Client: What is the starting design, and how does it sit?

Consultant: It is an antibody Fv against heat shock protein 15 from a gammaproteobacterium. All structures and outcomes here come from computation, not laboratory measurement.

Target: MRIDRWLWCARFFKSRSAAAEAVRGGHVRVNGQRVKPAHAVKIGDALRCTYAHGNERDVAIVGLPKRRGPPAEAAACYVESAESIERRRRAAEERSARTSFAPPTSGRPDKRTRRLLLKARQRGPLSEP

Starting design: VH: QVQLQQSGAELVKPGASVKLSCKASGYTFTYSSMHWVKQRPGQGLEWIGEIVPLFDTTNYNQIFEGKATLTVDKSSTTAYLQLSSLTSEDSAVYYCARLYKSYLGMDYWGQGTSVTVSS VL: DIVMTQSPSSLTVTAGEKVTMTCKSSQSFDPDFPEWYFYTWYQQIPGQPPKLLIYWLSKRFSGVPDRFTGSGSGTDFTLTISSVQAEDLAVYYCQNLSRGQRTFGVGTKLELK

Modelled complex:
Amino acid sequence: MRIDRWLWCARFFKSRSAAAEAVRGGHVRVNGQRVKPAHAVKIGDALRCTYAHGNERDVAIVGLPKRRGPPAEAAACYVESAESIERRRRAAEERSARTSFAPPTSGRPDKRTRRLLLKARQRGPLSEP
Amino acid sequence: QVQLQQSGAELVKPGASVKLSCKASGYTFTYSSMHWVKQRPGQGLEWIGEIVPLFDTTNYNQIFEGKATLTVDKSSTTAYLQLSSLTSEDSAVYYCARLYKSYLGMDYWGQGTSVTVSS
Amino acid sequence: DIVMTQSPSSLTVTAGEKVTMTCKSSQSFDPDFPEWYFYTWYQQIPGQPPKLLIYWLSKRFSGVPDRFTGSGSGTDFTLTISSVQAEDLAVYYCQNLSRGQRTFGVGTKLELK
Repeated sequence: MRIDRWLWCARFFKSRSAAAEAVRGGHVRVNGQRVKPAHAVKIGDALRCTYAHGNERDVAIVGLPKRRGPPAEAAACYVESAESIERRRRAAEERSARTSFAPPTSGRPDKRTRRLLLKARQRGPLSEP
Repeated sequence: QVQLQQSGAELVKPGASVKLSCKASGYTFTYSSMHWVKQRPGQGLEWIGEIVPLFDTTNYNQIFEGKATLTVDKSSTTAYLQLSSLTSEDSAVYYCARLYKSYLGMDYWGQGTSVTVSS
Repeated sequence: DIVMTQSPSSLTVTAGEKVTMTCKSSQSFDPDFPEWYFYTWYQQIPGQPPKLLIYWLSKRFSGVPDRFTGSGSGTDFTLTISSVQAEDLAVYYCQNLSRGQRTFGVGTKLELK
């Protein structure tokens, strides 16, 4: 099964073309190596997916889906390491902390800062619903 | 509660085939992989392979390719191990075990099935 | 193909002693890559199926006493029993669940003197 199809079926990306672009761009490593979108994956392969801002997701392949099914079927295809989950949680907290306001001396909250707070709350992980 | 009930002991002749069963209950059978493990008398554990019932996908230890075949029946929540072209080297206890993805570990094991290959 | 080298092959100890056993994977891992997180330890009491003891390198399975500790880094992984009790007499197996090979170590037999 091709890595780009697997990533799409497992709901790491919303489209197969987005998955293929991420693989071509070196944002997906299989067992520590860059691969082509056509690379065949197998059960037990370790994946590292790198997102914007250097966020990383480490998973092991535990299933090879035949289709892009519901989120529960997609989640059954992999297991994420506890360290990877914790890294993503800390990164989310750091993004939220970066949007805190300086004490106002004369003004209202910055529109840009408010927009960043809303964006950070809405931003999902790689495996979107 | 999770339970894996294995079929009874087998006495078979060299060159024959045998099919062992593992009846699962107490969990969603399709979402967890089922593993098979061989243990010869007085020896360690040897991983045979796994099957994910949801996807019907298998993964074998290379030394068991051609020897072992893993299948499932989702309607009866039963996993099967078929061993072909039996020799005395195949005499062992065979375990089924569930790998629960959240632990990434074989958290429930069957009681084991003894296979004896004798001429 | 991953080879798991487990040592020692056997230990004979007095009740209450601390014991340590090790597993070494033949596969070199990048420390930033998650494969070392998929190491497990099993306990097999004679005449019984194996039981899950430690998963994800260091996490104790439900009901496992605090005297059992898993640790390690890179290719070297250890199981420590801080104070051995009579019910700990068993063979202990490590398993690497990475790379689809699911390889067991050969086991460490723990005996009381």

Numbering runs sequentially along each chain. Heavy-chain Phe55 in CDR-H2 rests on target Gly63, Leu64, Pro65, Ala76 and Cys77. Light-chain CDR-L1 lies across the target's strands around Arg48, Asp58 and Ala60, while light-chain Arg99 in CDR-L3 hydrogen-bonds to target Asn31 and Gly44.

Client: If we swap in light-chain F33Y+G100E, does the binder hold on any differently?

Consultant: Yes, it is predicted to lose hold. Light-chain Phe33 lies against target Asn31, Gly32, Ala46 and Arg48, and light-chain Gly100 grazes target Ile43 and Gly44. The mutant cannot be placed reliably, so neither the added hydroxyl nor the new charge can be singled out.

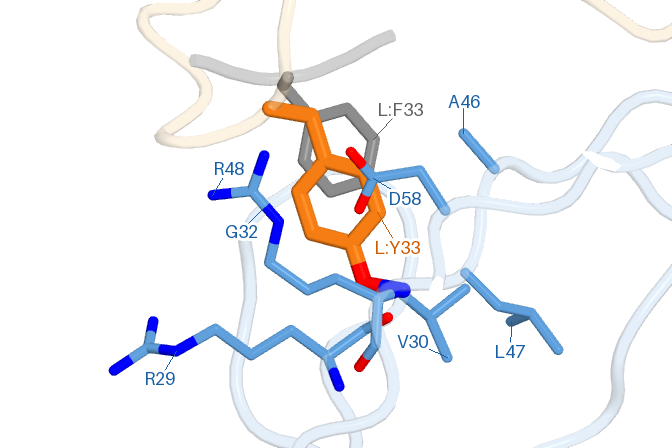
Light-chain F33Y near target Gly32, Ala46 and Arg48, with the old side chain gray, the new one orange and target residues blue. Each close-up shows one of several predicted models, with close polar atoms joined by dashes; the text goes by what most predictions agree on, which may be fewer bonds.

Client: Would heavy-chain L104W lose grip on the target?

Consultant: Yes, its predicted grip loosens. Heavy-chain Leu104 in CDR-H3 rests on target Val79. Tryptophan may be too bulky there, though without a trustworthy pose that remains a guess.

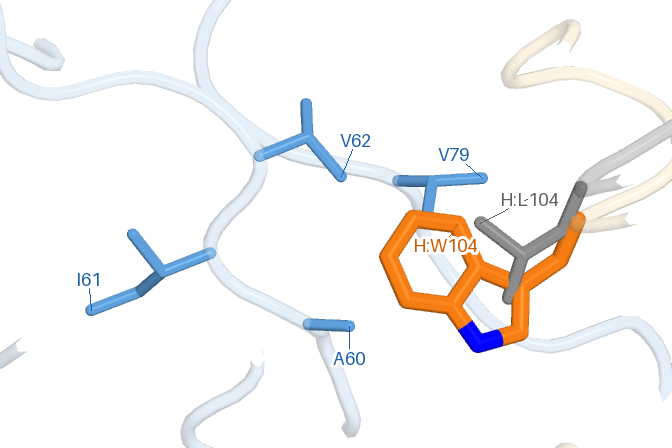
Heavy-chain L104W near target Ala60, Val62 and Val79.

Client: Is heavy-chain V52F worse at binding than the running best?

Consultant: No, it is predicted to be better, and becomes the running best. In CDR-H2, valine only brushes target Ile43, Val62 and Gly63, whereas phenylalanine reaches target Ala76, probably filling a nonpolar gap. Heavy-chain Tyr31 also meets that alanine. Backbone hydrogen bonds form from heavy-chain Phe55 to target Lys66 and from light-chain Gly100 to target Ile43, although that phenylalanine leaves target Gly63.

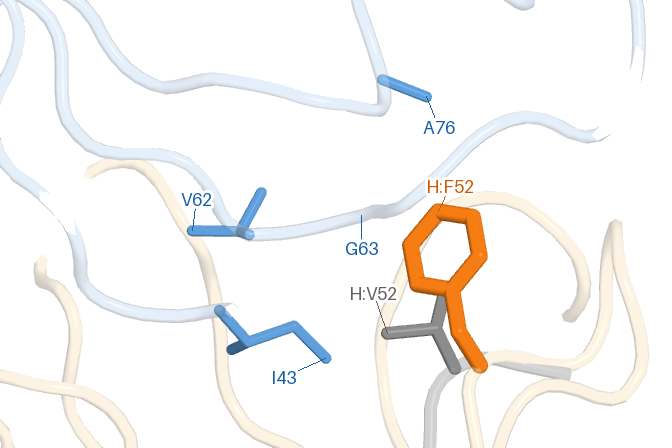
Heavy-chain V52F near target Val62, Gly63 and Ala76.

Client: Is light-chain L97F better, worse or the same for binding?

Consultant: Better, by prediction, so it is carried forward. This CDR-L3 leucine makes no lasting contact, but phenylalanine settles on target Ile43 and Gly44. The added nonpolar contact apparently outweighs the loss of the hydrogen bond from light-chain Arg99 to target Asn31.

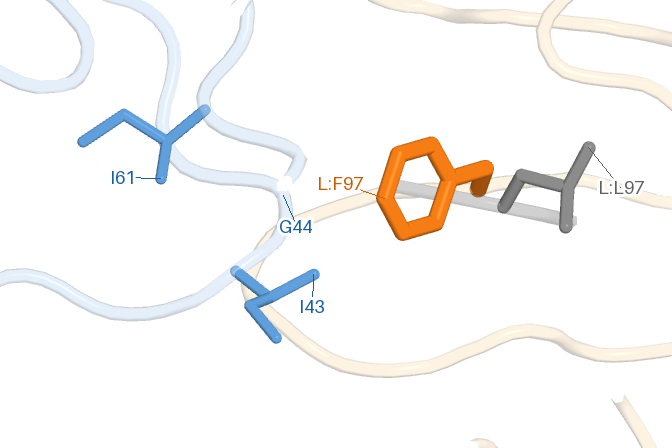
Light-chain L97F near target Ile43, Gly44 and Ile61.

Client: How would heavy-chain F52N+D56N change engagement with the target?

Consultant: It greatly weakens predicted engagement. Heavy-chain Asn52 trades the ring's contacts with target Val62, Gly63 and Ala76 for a hydrogen bond to that valine's backbone. Heavy-chain Asn56 loses the aspartate's faint contact with target Lys66, and heavy-chain Tyr31 leaves target Ala72. Losing the ring seems the likelier cause, but the mutations are not separated.

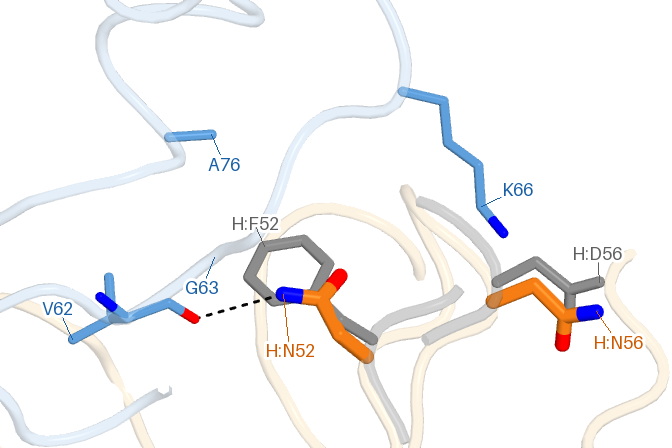
Heavy-chain F52N+D56N near target Val62, Gly63, Lys66 and Ala76.

Client: Does heavy-chain L99F + light-chain E35G make the association less stable?

Consultant: No, the modelled association becomes more stable, and both join the running best. Heavy-chain Phe99 in CDR-H3 reaches target Val62, which leucine does not, and light-chain Phe97 now meets it too. Light-chain Glu35 has no stable contact, while glycine just skims target Glu83. Covering the valine and removing a negative charge near an acidic residue could both help.

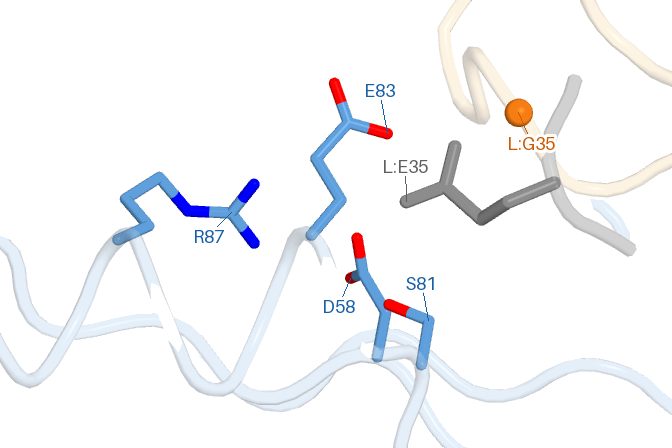
Light-chain E35G near target Asp58, Ser81, Glu83 and Arg87.

Client: With heavy-chain F99Y+S102G, does the binder hold on any differently?

Consultant: Yes, its predicted hold is far weaker. Heavy-chain Tyr99 hardly reaches target Val62, and heavy-chain Gly102 loses serine's slight touch on target Val79. Heavy-chain Leu104 leaves target Ala60, light-chain Phe97 leaves target Val62, and light-chain Arg99 loses its backbone bond to target Gly44. The hydroxyl may suit this nonpolar patch poorly, and glycine may loosen the loop.

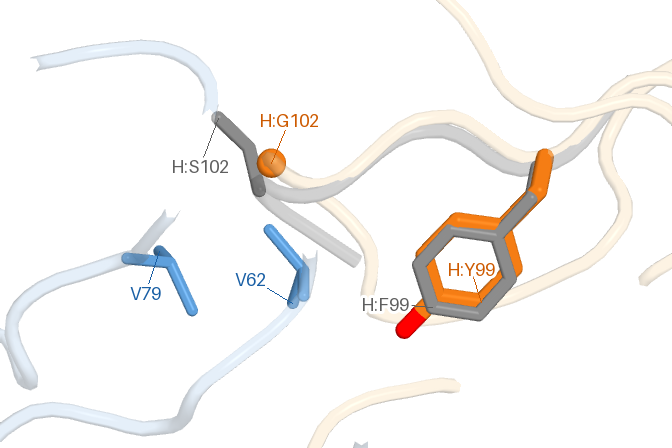
Heavy-chain F99Y+S102G near target Val62 and Val79.

Client: Would light-chain W36N lose grip?

Consultant: No, its computed grip stays about the same, so the running best stands. Asparagine gives up tryptophan's contacts with target Asp58, Val59 and Ala60. Light-chain Pro34 moves onto that aspartate, perhaps compensating, but the contacts do not fully explain the tolerance.

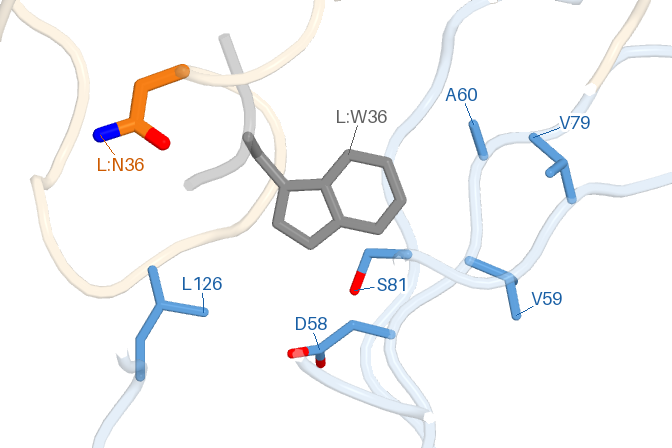
Light-chain W36N near target Asp58, Val59 and Ala60.

Client: Is light-chain Y39L worse at binding than the running best?

Consultant: No, the predictions are comparable, and tyrosine stays. Neither side chain keeps contact with the target, which probably explains it. Light-chain Phe33 merely shifts from target Gly32 to Asp58.

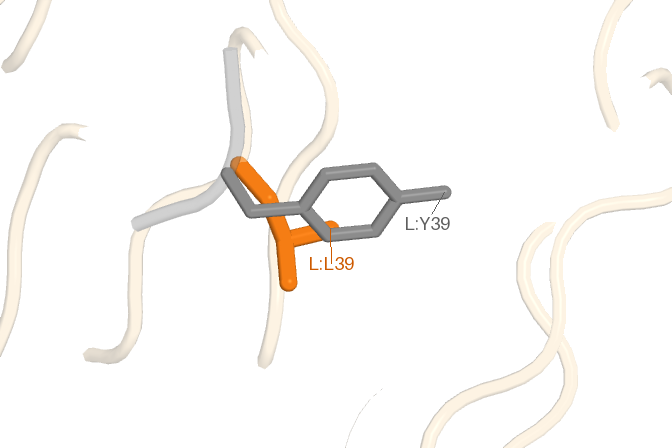
Light-chain Y39L, with no target residue close enough to draw.

Client: Is heavy-chain K101R better, worse or the same?

Consultant: About the same in the model, and lysine stays. This CDR-H3 lysine lies along target Val62 and Val79 and hydrogen-bonds to the backbone of target Ala75 and Tyr78. Arginine drops those bonds and rests on target Val62 and Ala76. Either long, positive side chain seems to serve.

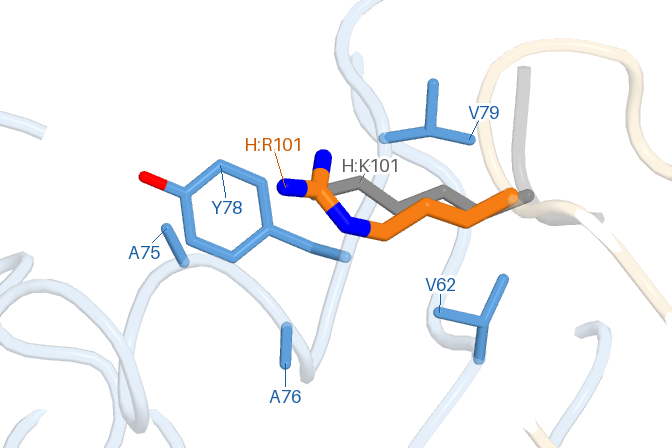
Heavy-chain K101R near target Val62, Ala75, Ala76, Tyr78 and Val79.

Client: How would heavy-chain F99Y + light-chain D30S change engagement?

Consultant: It weakens predicted engagement. Heavy-chain Tyr99 again only grazes target Val62, and light-chain Phe97 and heavy-chain Leu104 lose target Val62 and Ala60 respectively. Light-chain Ser30 brushes target Asn31 and Ala46 instead of resting on target Gly32, which light-chain Phe33 also leaves. Two setbacks sharing the tyrosine make it suspect, though it never appears alone.

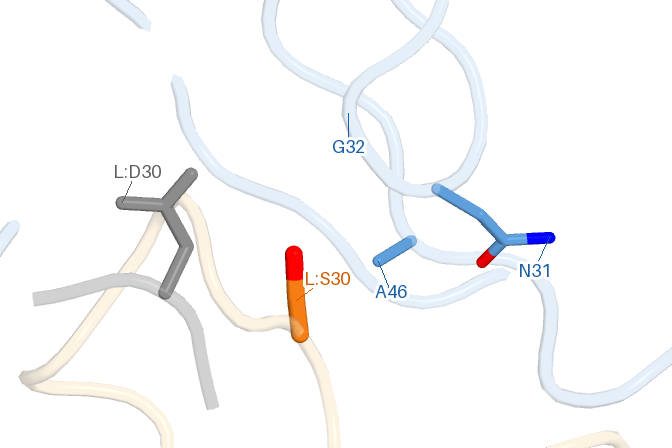
Light-chain D30S near target Asn31, Gly32 and Ala46, with the old binder overlaid on the new pose.

Client: Does light-chain F33T+F38I make the association less stable?

Consultant: No, predicted stability is about the same, and neither is kept. Light-chain Thr33 touches target Asn31 in place of Gly32, Ala46 and Arg48, while light-chain Ile38 loses target Ala60. These CDR-L1 rings apparently contribute less than their contacts suggest.

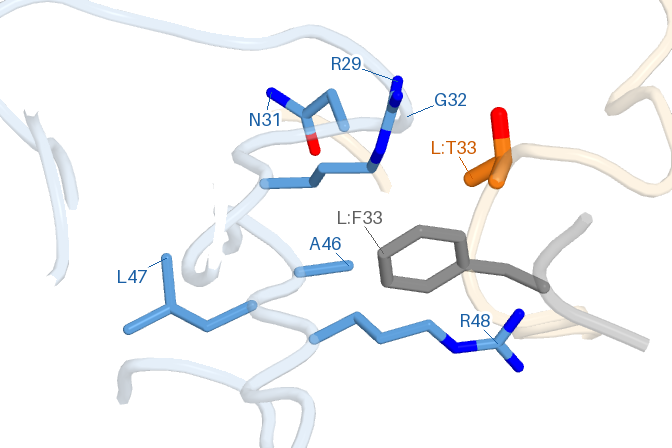
Light-chain F33T near target Asn31, Gly32, Ala46 and Arg48.

Client: If we swap in heavy-chain Y31W, does the hold change?

Consultant: Not really; the predicted hold is similar, so tyrosine remains. In CDR-H1, tryptophan keeps target Ala72 and Ala76 and adds Glu73, while light-chain Trp36 loses target Asp58. Tyrosine may already cover the useful part of this helix.

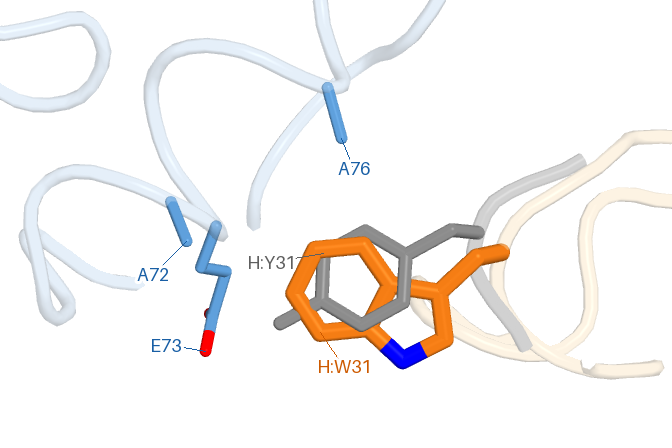
Heavy-chain Y31W near target Ala72, Glu73 and Ala76.

Client: Would heavy-chain L54F + light-chain D32G lose grip?

Consultant: Yes, its grip is expected to loosen. Heavy-chain Phe54 rests on target Glu73 just as leucine does, while light-chain Gly32 loses the backbone hydrogen bond to target Arg48. Light-chain Phe33 leaves target Gly32, though heavy-chain Phe55 gains a backbone bond to target Lys66. A more flexible CDR-L1 could be responsible, but neither mutation is isolated.

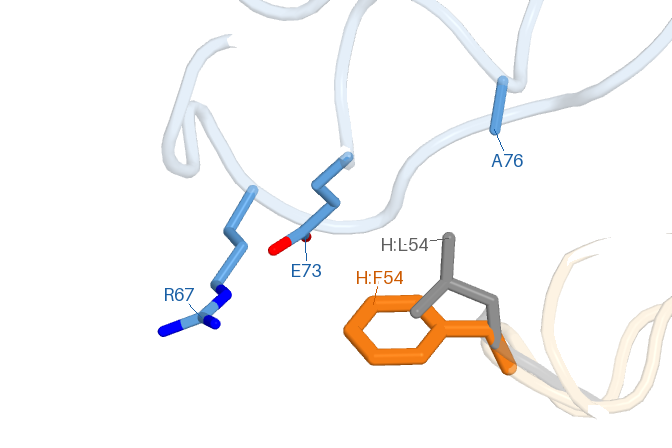
Heavy-chain L54F near target Arg67, Glu73 and Ala76.

Client: Is heavy-chain F99D worse at binding than the running best?

Consultant: Yes, it is predicted to be worse. Aspartate loses target Val62, while heavy-chain Phe52, heavy-chain Leu104 and light-chain Phe33 lose target Gly63, Ala60 and Gly32 respectively. This single mutation shows that the position matters, presumably because a short, charged side chain cannot cover a nonpolar patch.

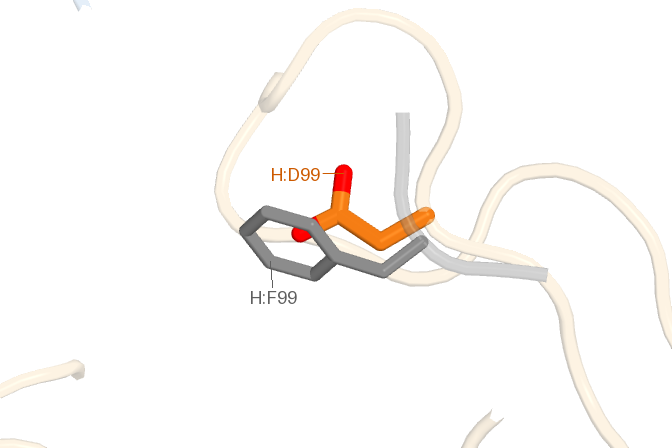
Heavy-chain F99D, with the old binder overlaid on the new pose and no target residue close enough to draw.

Client: Which design is best overall?

Consultant: The one with heavy-chain V52F+L99F and light-chain E35G+L97F. It is predicted to bind far better than the start, with a confidently modelled interface.

Final design: VH: QVQLQQSGAELVKPGASVKLSCKASGYTFTYSSMHWVKQRPGQGLEWIGEIFPLFDTTNYNQIFEGKATLTVDKSSTTAYLQLSSLTSEDSAVYYCARFYKSYLGMDYWGQGTSVTVSS VL: DIVMTQSPSSLTVTAGEKVTMTCKSSQSFDPDFPGWYFYTWYQQIPGQPPKLLIYWLSKRFSGVPDRFTGSGSGTDFTLTISSVQAEDLAVYYCQNFSRGQRTFGVGTKLELK

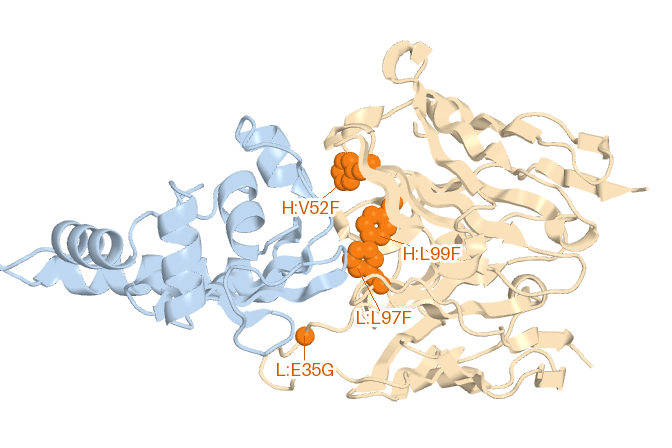
The final complex, with the target pale blue, the binder pale orange and side chains that differ from the start as orange spheres.

Client: What does this target want from a binder?

Consultant: The predictions favor nonpolar cover over target Ile43, Gly44, Val62 and Gly63, supplied by phenylalanines at heavy-chain 52 and 99 and light-chain 97. Around them, heavy-chain Phe55 covers the target's Gly63 to Pro65 loop, and heavy-chain Leu104 covers target Ala60 and Val79. Heavy-chain 101 accepts lysine or arginine, and heavy-chain 31 tyrosine or tryptophan. Several CDR-L1 aromatics can be replaced with little change.

The predictions disfavor aspartate at heavy-chain 99 and tryptophan at heavy-chain 104. Less certainly, since the evidence comes from paired mutations, they argue against tyrosine at heavy-chain 99, asparagine at heavy-chain 52, and glycine or glutamate replacing light-chain Asp32 or Gly100 respectively, whose backbones hydrogen-bond to the target.